# Fitting an antibody to an aromatic sheet and an acidic loop

This site poses two chemical problems side by side. Its strands expose broad aromatic rings that a binder can cover, while the neighboring loop is crowded with carboxylates that are costly to bury without polar partners. The target is a DUF2917 domain-containing protein from Undibacterium, possibly just one domain of it. The structures and binding outcomes described here are all computational predictions rather than experimental measurements.

Target sequence: MKKINAKDSFILQAGEVISASADIVLKLSIDCGRVWVTQEGDEYDYWLQAGETLVLQPLRHIVIEADGEFSRVDLLPCPMNERTPTSGNPRGQLAAA

Starting antibody Fv: VH: EVQLVQSGAEVKEPGSSVKVSCKASGGSSNGGTISWVRQAPGQGLEWMGVIPTIYGSPNYAQKFQGRVTITADESTTTVYMELSSLRSDDTALYYCARAQKVLGSGGRPTRWFDPWGQGTLVTVSS VL: AIRMTQSPSSLSASVGDRVTITCRASQSISSYLNWYQQKPGKAPKVLIYGASNLASGVPSRFSGSGSGTDFTLTISRLQPEDFATYYCQQNSRIPWSFGGGTKVEIK

Predicted complex (target, then binder):
Amino acid sequence: MKKINAKDSFILQAGEVISASADIVLKLSIDCGRVWVTQEGDEYDYWLQAGETLVLQPLRHIVIEADGEFSRVDLLPCPMNERTPTSGNPRGQLAAA
Amino acid sequence: EVQLVQSGAEVKEPGSSVKVSCKASGGSSNGGTISWVRQAPGQGLEWMGVIPTIYGSPNYAQKFQGRVTITADESTTTVYMELSSLRSDDTALYYCARAQKVLGSGGRPTRWFDPWGQGTLVTVSS
Amino acid sequence: AIRMTQSPSSLSASVGDRVTITCRASQSISSYLNWYQQKPGKAPKVLIYGASNLASGVPSRFSGSGSGTDFTLTISRLQPEDFATYYCQQNSRIPWSFGGGTKVEIK
Repeated sequence: MKKINAKDSFILQAGEVISASADIVLKLSIDCGRVWVTQEGDEYDYWLQAGETLVLQPLRHIVIEADGEFSRVDLLPCPMNERTPTSGNPRGQLAAA
Repeated sequence: EVQLVQSGAEVKEPGSSVKVSCKASGGSSNGGTISWVRQAPGQGLEWMGVIPTIYGSPNYAQKFQGRVTITADESTTTVYMELSSLRSDDTALYYCARAQKVLGSGGRPTRWFDPWGQGTLVTVSS
Repeated sequence: AIRMTQSPSSLSASVGDRVTITCRASQSISSYLNWYQQKPGKAPKVLIYGASNLASGVPSRFSGSGSGTDFTLTISRLQPEDFATYYCQQNSRIPWSFGGGTKVEIK
């Protein structure tokens, strides 16, 4: 399982998978392509395309799956005001970067 | 226990569109994905596409790309599949199915369809 | 897309028989293979997920094995309620895909 950090970037070929965890809250940003993200303790599945972001919680098993195309993703520092969603906000949580 | 209840059977003319609904009832599940799978008479199962119930956009099998649209309404826990430009070989039972998942130690989650809806027969007249 | 080939397409068997159904993937799918049972007029029902894990409520006479490209569903002692069509399905890569099915009929 890979440790991910702020300022990391990853290229995933079609069908490639990254199994990872972070020590801090990060913001995952999709530069190109499309990924399926699953996070331990989170019952939702997240399908993210270019320009979309997702807040990743620390110390959880995170799986990032590139679906049918080449993808590039970036890990960014997460601003304090975005770290704790107060409720589900469907589709709206997948704000454009 | 979650159940998936689909809209009723439809008879359609060639060239028209059909929109089938799939509503989750019972239980209080907020996660997962809904896939659409069809089965022509006497034939096997054919996967059409999938949508996450809340976060994200659908993904379609290449065969249906451009003709199928899958949408979700989280407020009513309902997913819709619309198939356009219907032809006689689109006559089939259309199922929705929700994927369960379990995370493994080092790879992608294992996923399987449970439950399935009861199926919606769409008949396209010839 | 990953092509799934099931064999046989049909078989005849008697109650009490051991039944074996195979599924072959066109490329490695690791253990991302499920088995479903479908009876006439009913939706499919999951039997095995992740190649070898028995789904909740499924009798222990059902078992799955294999990884990579070759997979097997086994029914150790066929019961009257097991006459049905069986499908394998890969969930390794989108688009997901099903095998062509195996119909198990009364001999």

HC and LC mark the antibody's heavy and light chains, and numbering is sequential along each chain. In the starting model, CDR-H2 and CDR-L3 cover target W47 and W36, while HC K101 pairs with target D45, and HC R108 and R111 with target E65. Each round is compared with the parent sequence, meaning the best design so far.

## Round 1: HC P52F

HC P52, in CDR-H2, rests against target W47, and its backbone hydrogen-bonds to target R91. The swap to phenylalanine is strongly disfavored by the calculation. The variant has no reliable placement on the target, so there are no new contacts to read. This parent may not accommodate the larger ring.

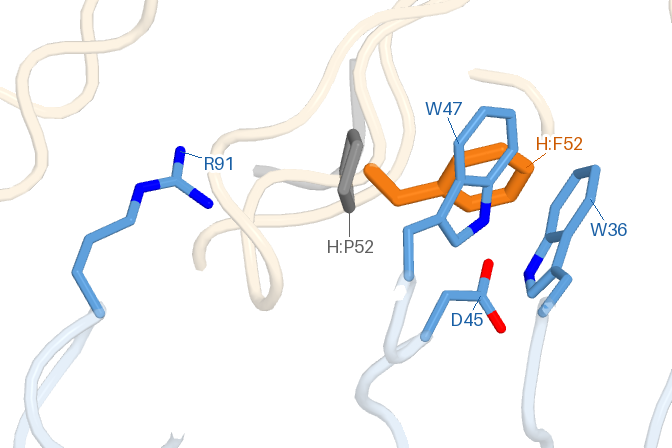
HC P52F overlaid on the parent's pose near target W36, D45, W47 and R91, with the old side chain gray, the new one orange and the target blue. Only one of the repeated predictions is pictured each time, with dashes for its possible hydrogen bonds; the text counts only contacts that most of the models share.

## Round 2: HC T110N

HC T110 sits in CDR-H3 with no lasting target contact. With asparagine here, predicted binding is reduced. The binding mode becomes uncertain, which the contacts do not explain.

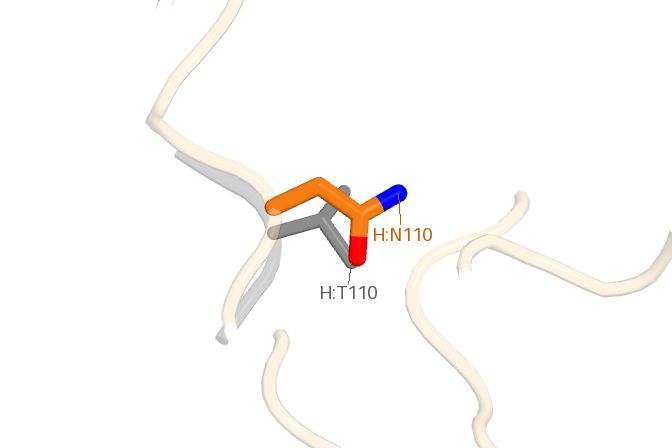
HC T110N, with no target residue close enough to draw.

## Round 3: HC N30H, V50Y and P52L

HC N30, in CDR-H1, only grazes target E43 and Y44. In CDR-H2, HC V50 and P52 both lean on target W47, and P52 also has its backbone bond to target R91. The triple swap comes out far behind in the prediction. No dependable complex emerges. Two larger side chains may crowd the tryptophan, but no single swap can be blamed.

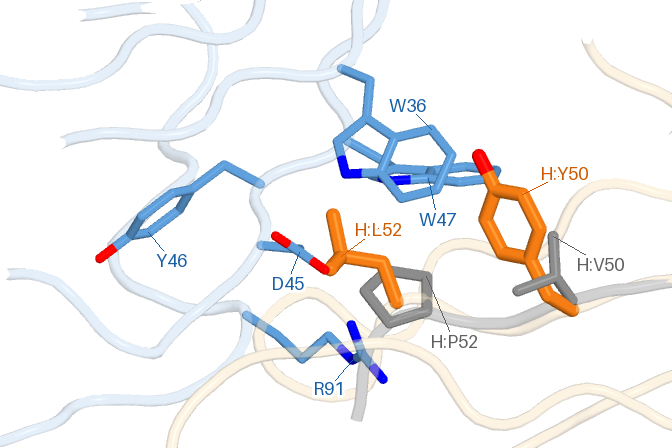
HC V50Y and P52L overlaid on the parent's pose near target W36, D45, Y46, W47 and R91.

## Round 4: HC G31I

HC G31, in CDR-H1, brushes target E43 and Y44. The isoleucine variant is a poorer predicted binder. Its position on the target is unresolved; possibly the loop, in this parent, relies on glycine's flexibility.

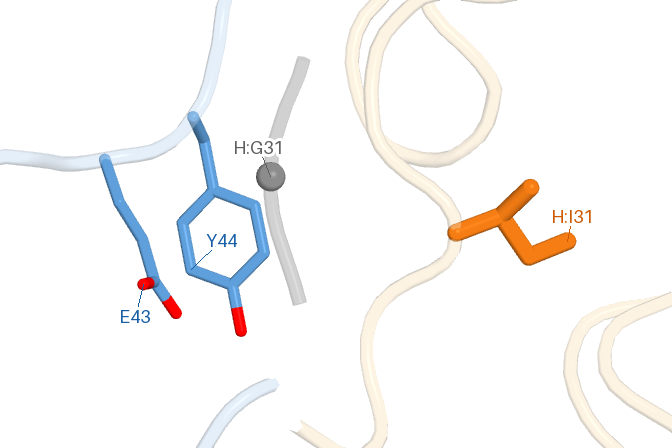
HC G31I overlaid on the parent's pose beside target E43 and Y44.

## Round 5: HC K101M

HC K101 reaches from CDR-H3 across target T38, hydrogen-bonds to the backbone of target E43 and Y44, and forms a salt bridge with target D45. Methionine is predicted to be very harmful. The model no longer settles on a binding mode. Methionine has much of lysine's reach but neither its charge nor its hydrogen-bond donors, so it probably leaves the acidic loop unsatisfied.

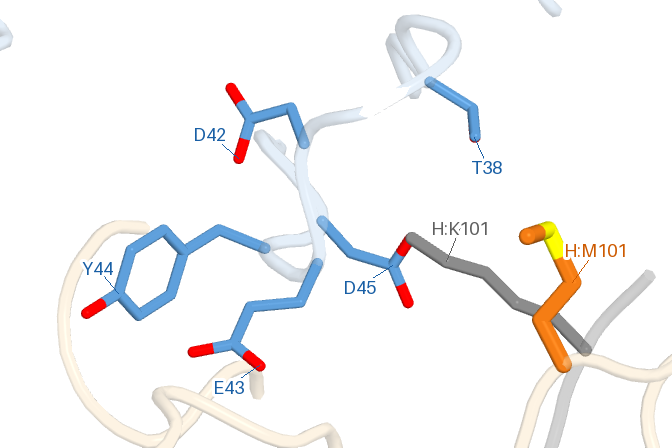
HC K101M overlaid on the parent's pose among target T38, D42, E43, Y44 and D45.

## Round 6: HC A99I

HC A99 lies at the base of CDR-H3 and makes no consistent target contact. Predicted binding is improved by isoleucine, and A99I joins the parent sequence.

HC I99 also stays off the target, but contacts shift elsewhere. HC S57 gains a hydrogen bond to target Q49, while HC G32, T33 and I54 lose contacts with target E43, D45 and R91, respectively. These changes do not readily explain the gain. The bulkier side chain may act indirectly, by supporting the loops from within.

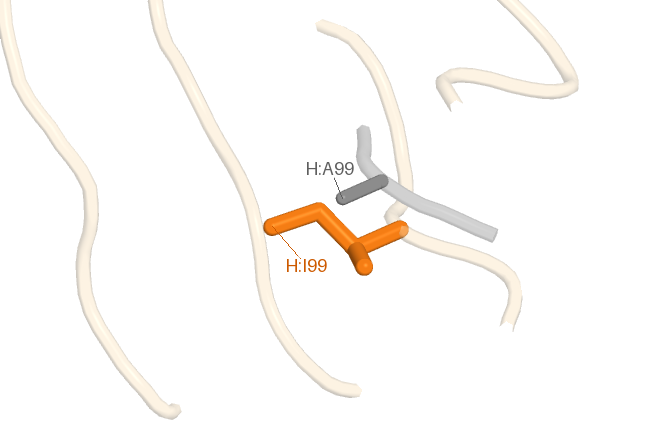
HC A99I, with no target residue within drawing range.

## Round 7: HC I54V

HC I54, in CDR-H2, lies against target Y44 and P90. Trimming it to valine leaves predicted binding essentially unchanged, and the parent stays. Valine still touches Y44 but no longer P90, suggesting that the proline contact matters little.

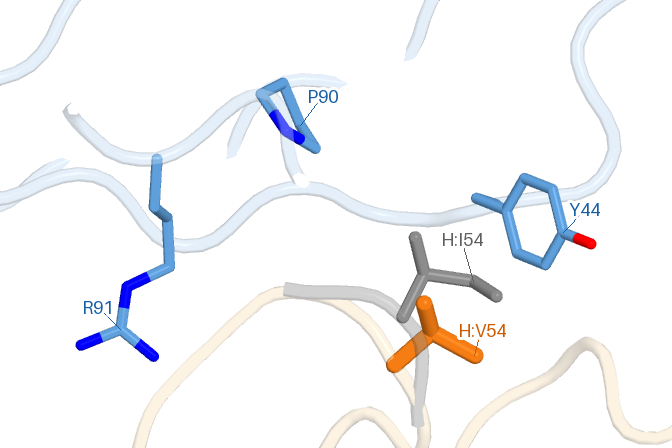
HC I54V near target Y44, P90 and R91.

## Round 8: HC P52F

In the parent carrying A99I, HC P52 still contacts target W47. This time phenylalanine is favored by the calculation, and it is carried forward.

The ring spans target W36, D45, Y46 and W47, plausibly covering aromatic surface that proline cannot reach. Nearby, HC S57 gives up its bonds to target R34 and Q49 and replaces HC V50 against W47, while HC N30 gains a hydrogen bond to target Y44. Only A99I separates this variant from that of round 1, so the predicted value of the ring depends on a residue that makes no steady target contact itself.

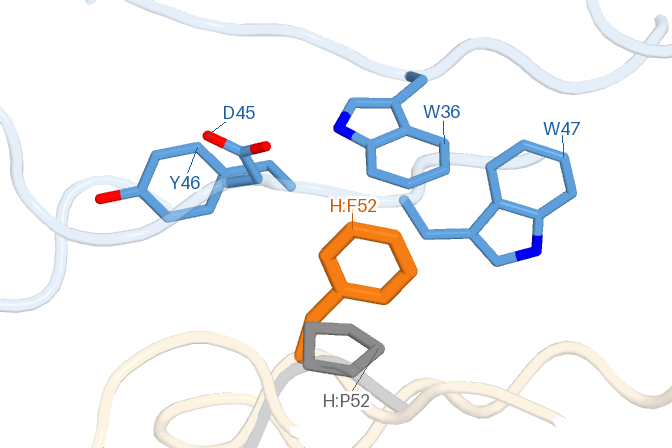
HC P52F with target W36, D45, Y46 and W47.

## Round 9: HC T110N

HC T110 still has no regular partner on the target. Asparagine is now predicted to be harmless, though it offers no gain and is not kept. It makes no contact of its own. HC N30 lets go of target Y44, while HC S29 and K101 settle against target E43 and D45, respectively. The penalty seen in round 2 evidently depends on the surrounding sequence.

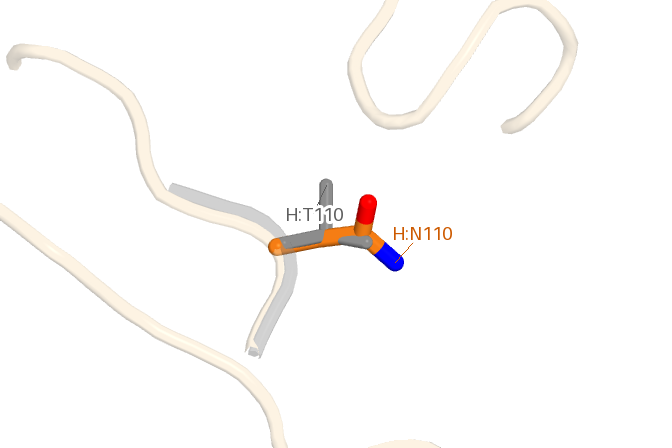
HC T110N, with no target residue near enough to show.

## Round 10: HC S105T

HC S105, in CDR-H3, skims target S19 and H61. The threonine variant comes out about level in the prediction, so serine stays. Threonine touches the same residues just as lightly, and its extra methyl group apparently finds little to bury.

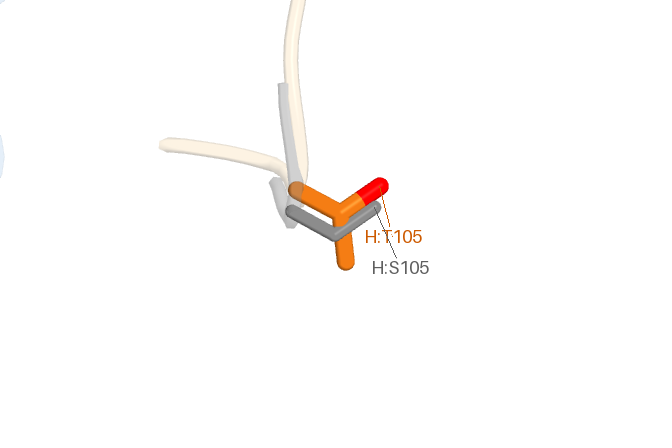
HC S105T, shown without target residues because none is close enough.

## Round 11: HC G31I, I54V and G56N

In the current parent, HC I54 touches target Y44, while HC G31 in CDR-H1 and G56 in CDR-H2 have no stable target contacts. The combination is a better predicted binder, and all three swaps enter the parent sequence.

The backbone of HC I31 hydrogen-bonds to target Y44, HC V54 sits against target Y46, and HC N56 remains free of steady contacts. HC N30 moves its hydrogen bond from target Y44 to E43. HC Y55 leaves target R91, meets target E52 and bonds to the backbone of target T53.

This looks like a joint reseating of both loops. On earlier parents, G31I alone is disfavored and I54V is neutral, and G56N has no separate test, so the credit belongs to the set.

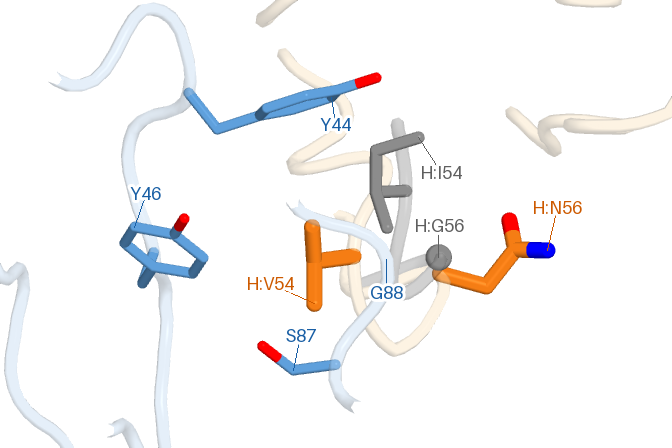
HC I54V and G56N near target Y44, Y46, S87 and G88, with the old binder overlaid on the new pose.

## Round 12: HC K101R

HC K101 now lies along target T38, bonds to the backbone of target D42 and Y44, and pairs with target D45. With arginine, predicted binding is about the same, and lysine is retained.

Arginine reproduces these contacts, although HC I31, T33 and R98 lose polar links to the same target loop. Taken with K101M, this suggests that a positive, hydrogen-bonding tip matters more than its exact shape.

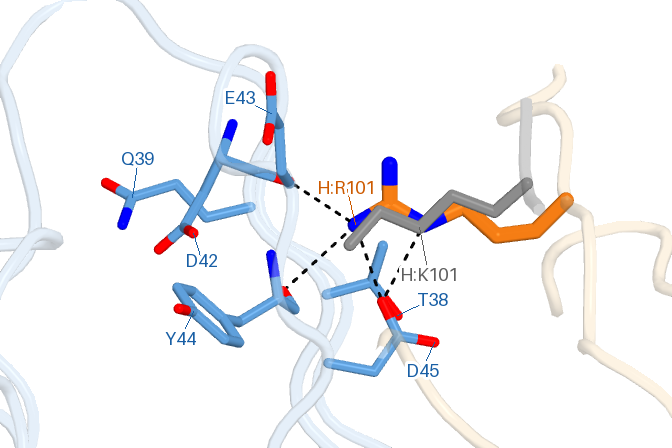
HC K101R among target T38, D42, E43, Y44 and D45.

## Round 13: HC F52R

HC F52 covers target W36, D45, Y46 and W47. Arginine comes out far behind in the prediction, and no trustworthy docked arrangement remains. Although arginine can stack on aromatic rings and pair with aspartate, burying its charge in this largely aromatic patch probably costs more than it returns.

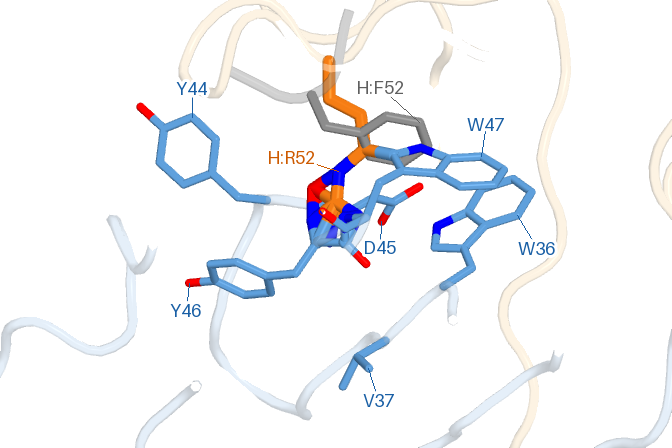
HC F52R near target W36, Y44, D45, Y46 and W47.

## Round 14: HC F52L, Y55T and L103P

HC F52 occupies the patch from target W36 to W47 just described. HC Y55 touches target L48 and E52 and bonds to the backbone of target T53, while HC L103, in CDR-H3, nestles among target T38, E40, H61 and V63. Predicted binding is sharply reduced by the three swaps.

HC L52 keeps the phenylalanine's neighbors, but T55 reaches only target Y46, and P103 loses steady contact altogether. HC S28, I31 and T33 also lose hydrogen bonds to the acidic loop. A few contacts appear, including HC T33 with target W36, but they apparently cannot offset shrinking three side chains at once.

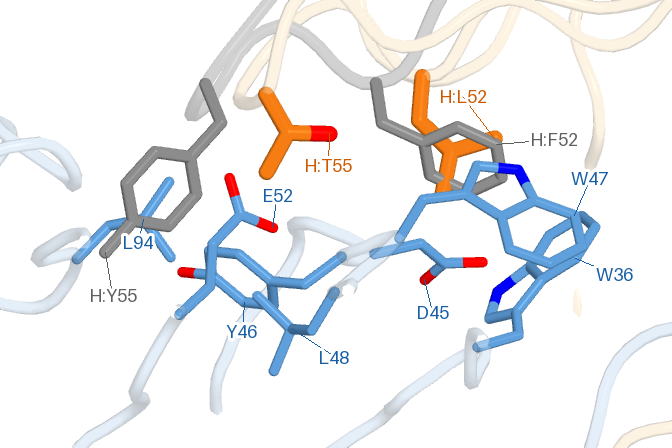
HC F52L and Y55T near target W36, Y46, W47, L48 and E52.

## Round 15: HC F52L

Here the only residue changed is HC F52, the ring against target W36, D45, Y46 and W47. The leucine variant is a poorer predicted binder, so phenylalanine stays.

Leucine touches the same residues, and LC I94 gains contact with target W47, but the hydrogen bonds from HC S28, I31 and T33 again disappear. A flat ring may fill the patch better and help position CDR-H1. The penalty is milder than in round 14, suggesting that Y55T, L103P or both add a cost there.

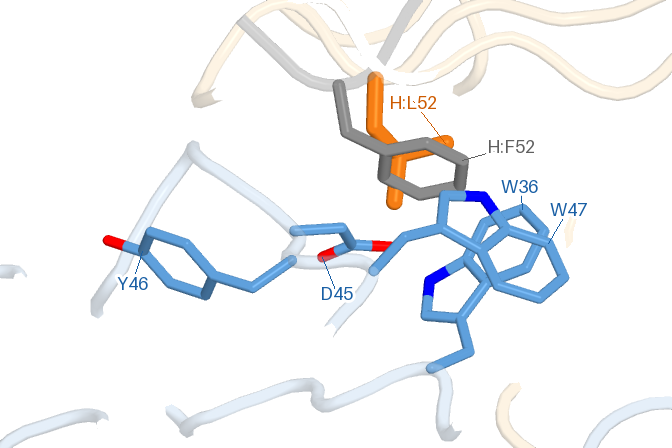
HC F52L with target W36, D45, Y46 and W47.

## Round 16: HC S28N

HC S28, in CDR-H1, hydrogen-bonds to target E43. Asparagine is predicted to be harmless but no more helpful, and it is not adopted. It makes the same bond, so either small polar donor seems adequate.

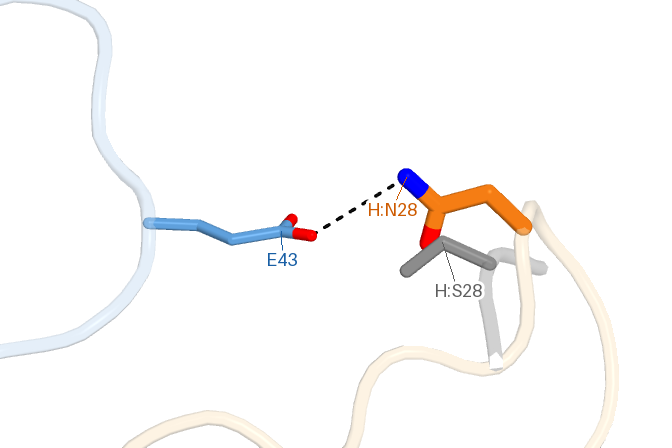
HC S28N beside target E43.

## The resulting design

The best design is the parent sequence from round 11, carrying HC G31I, P52F, I54V, G56N and A99I. It is a far better predicted binder than the start, with a confidently modelled interface.

Final sequence: VH: EVQLVQSGAEVKEPGSSVKVSCKASGGSSNIGTISWVRQAPGQGLEWMGVIFTVYNSPNYAQKFQGRVTITADESTTTVYMELSSLRSDDTALYYCARIQKVLGSGGRPTRWFDPWGQGTLVTVSS VL: AIRMTQSPSSLSASVGDRVTITCRASQSISSYLNWYQQKPGKAPKVLIYGASNLASGVPSRFSGSGSGTDFTLTISRLQPEDFATYYCQQNSRIPWSFGGGTKVEIK

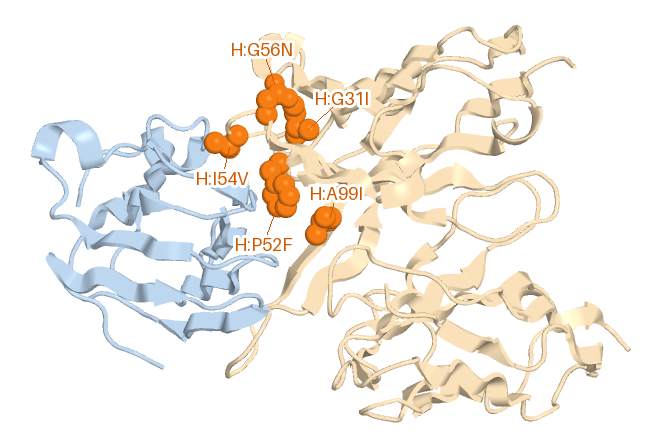
The whole final complex, with the target pale blue, the binder pale orange and side chains that differ from the start as orange spheres.

## What this target wants

Over target W36, Y46 and W47, the predictions favor an aromatic ring at HC 52, provided HC 99 is isoleucine rather than alanine. Leucine at HC 52 is a poorer predicted fit, and arginine is much poorer. LC I94 and W96 help cover target W36, though neither is varied here.

At the acidic loop, the calculation favors lysine or arginine at HC 101 facing target D45, and accepts serine or asparagine at HC 28 facing target E43. The model also pairs HC R98 with target E43, HC R108 with target E65, and HC R111 with target D45 and E65, all without a direct test.

The predictions argue against removing the charge at HC 101, or shrinking HC Y55 and L103 together. They favor HC I31, V54 and N56 as a set, and show little preference between the residues tried at HC 105 and, in the later parent, HC 110. Because the same swap can fare differently on different parents, each preference is safest in the sequence context that produces it.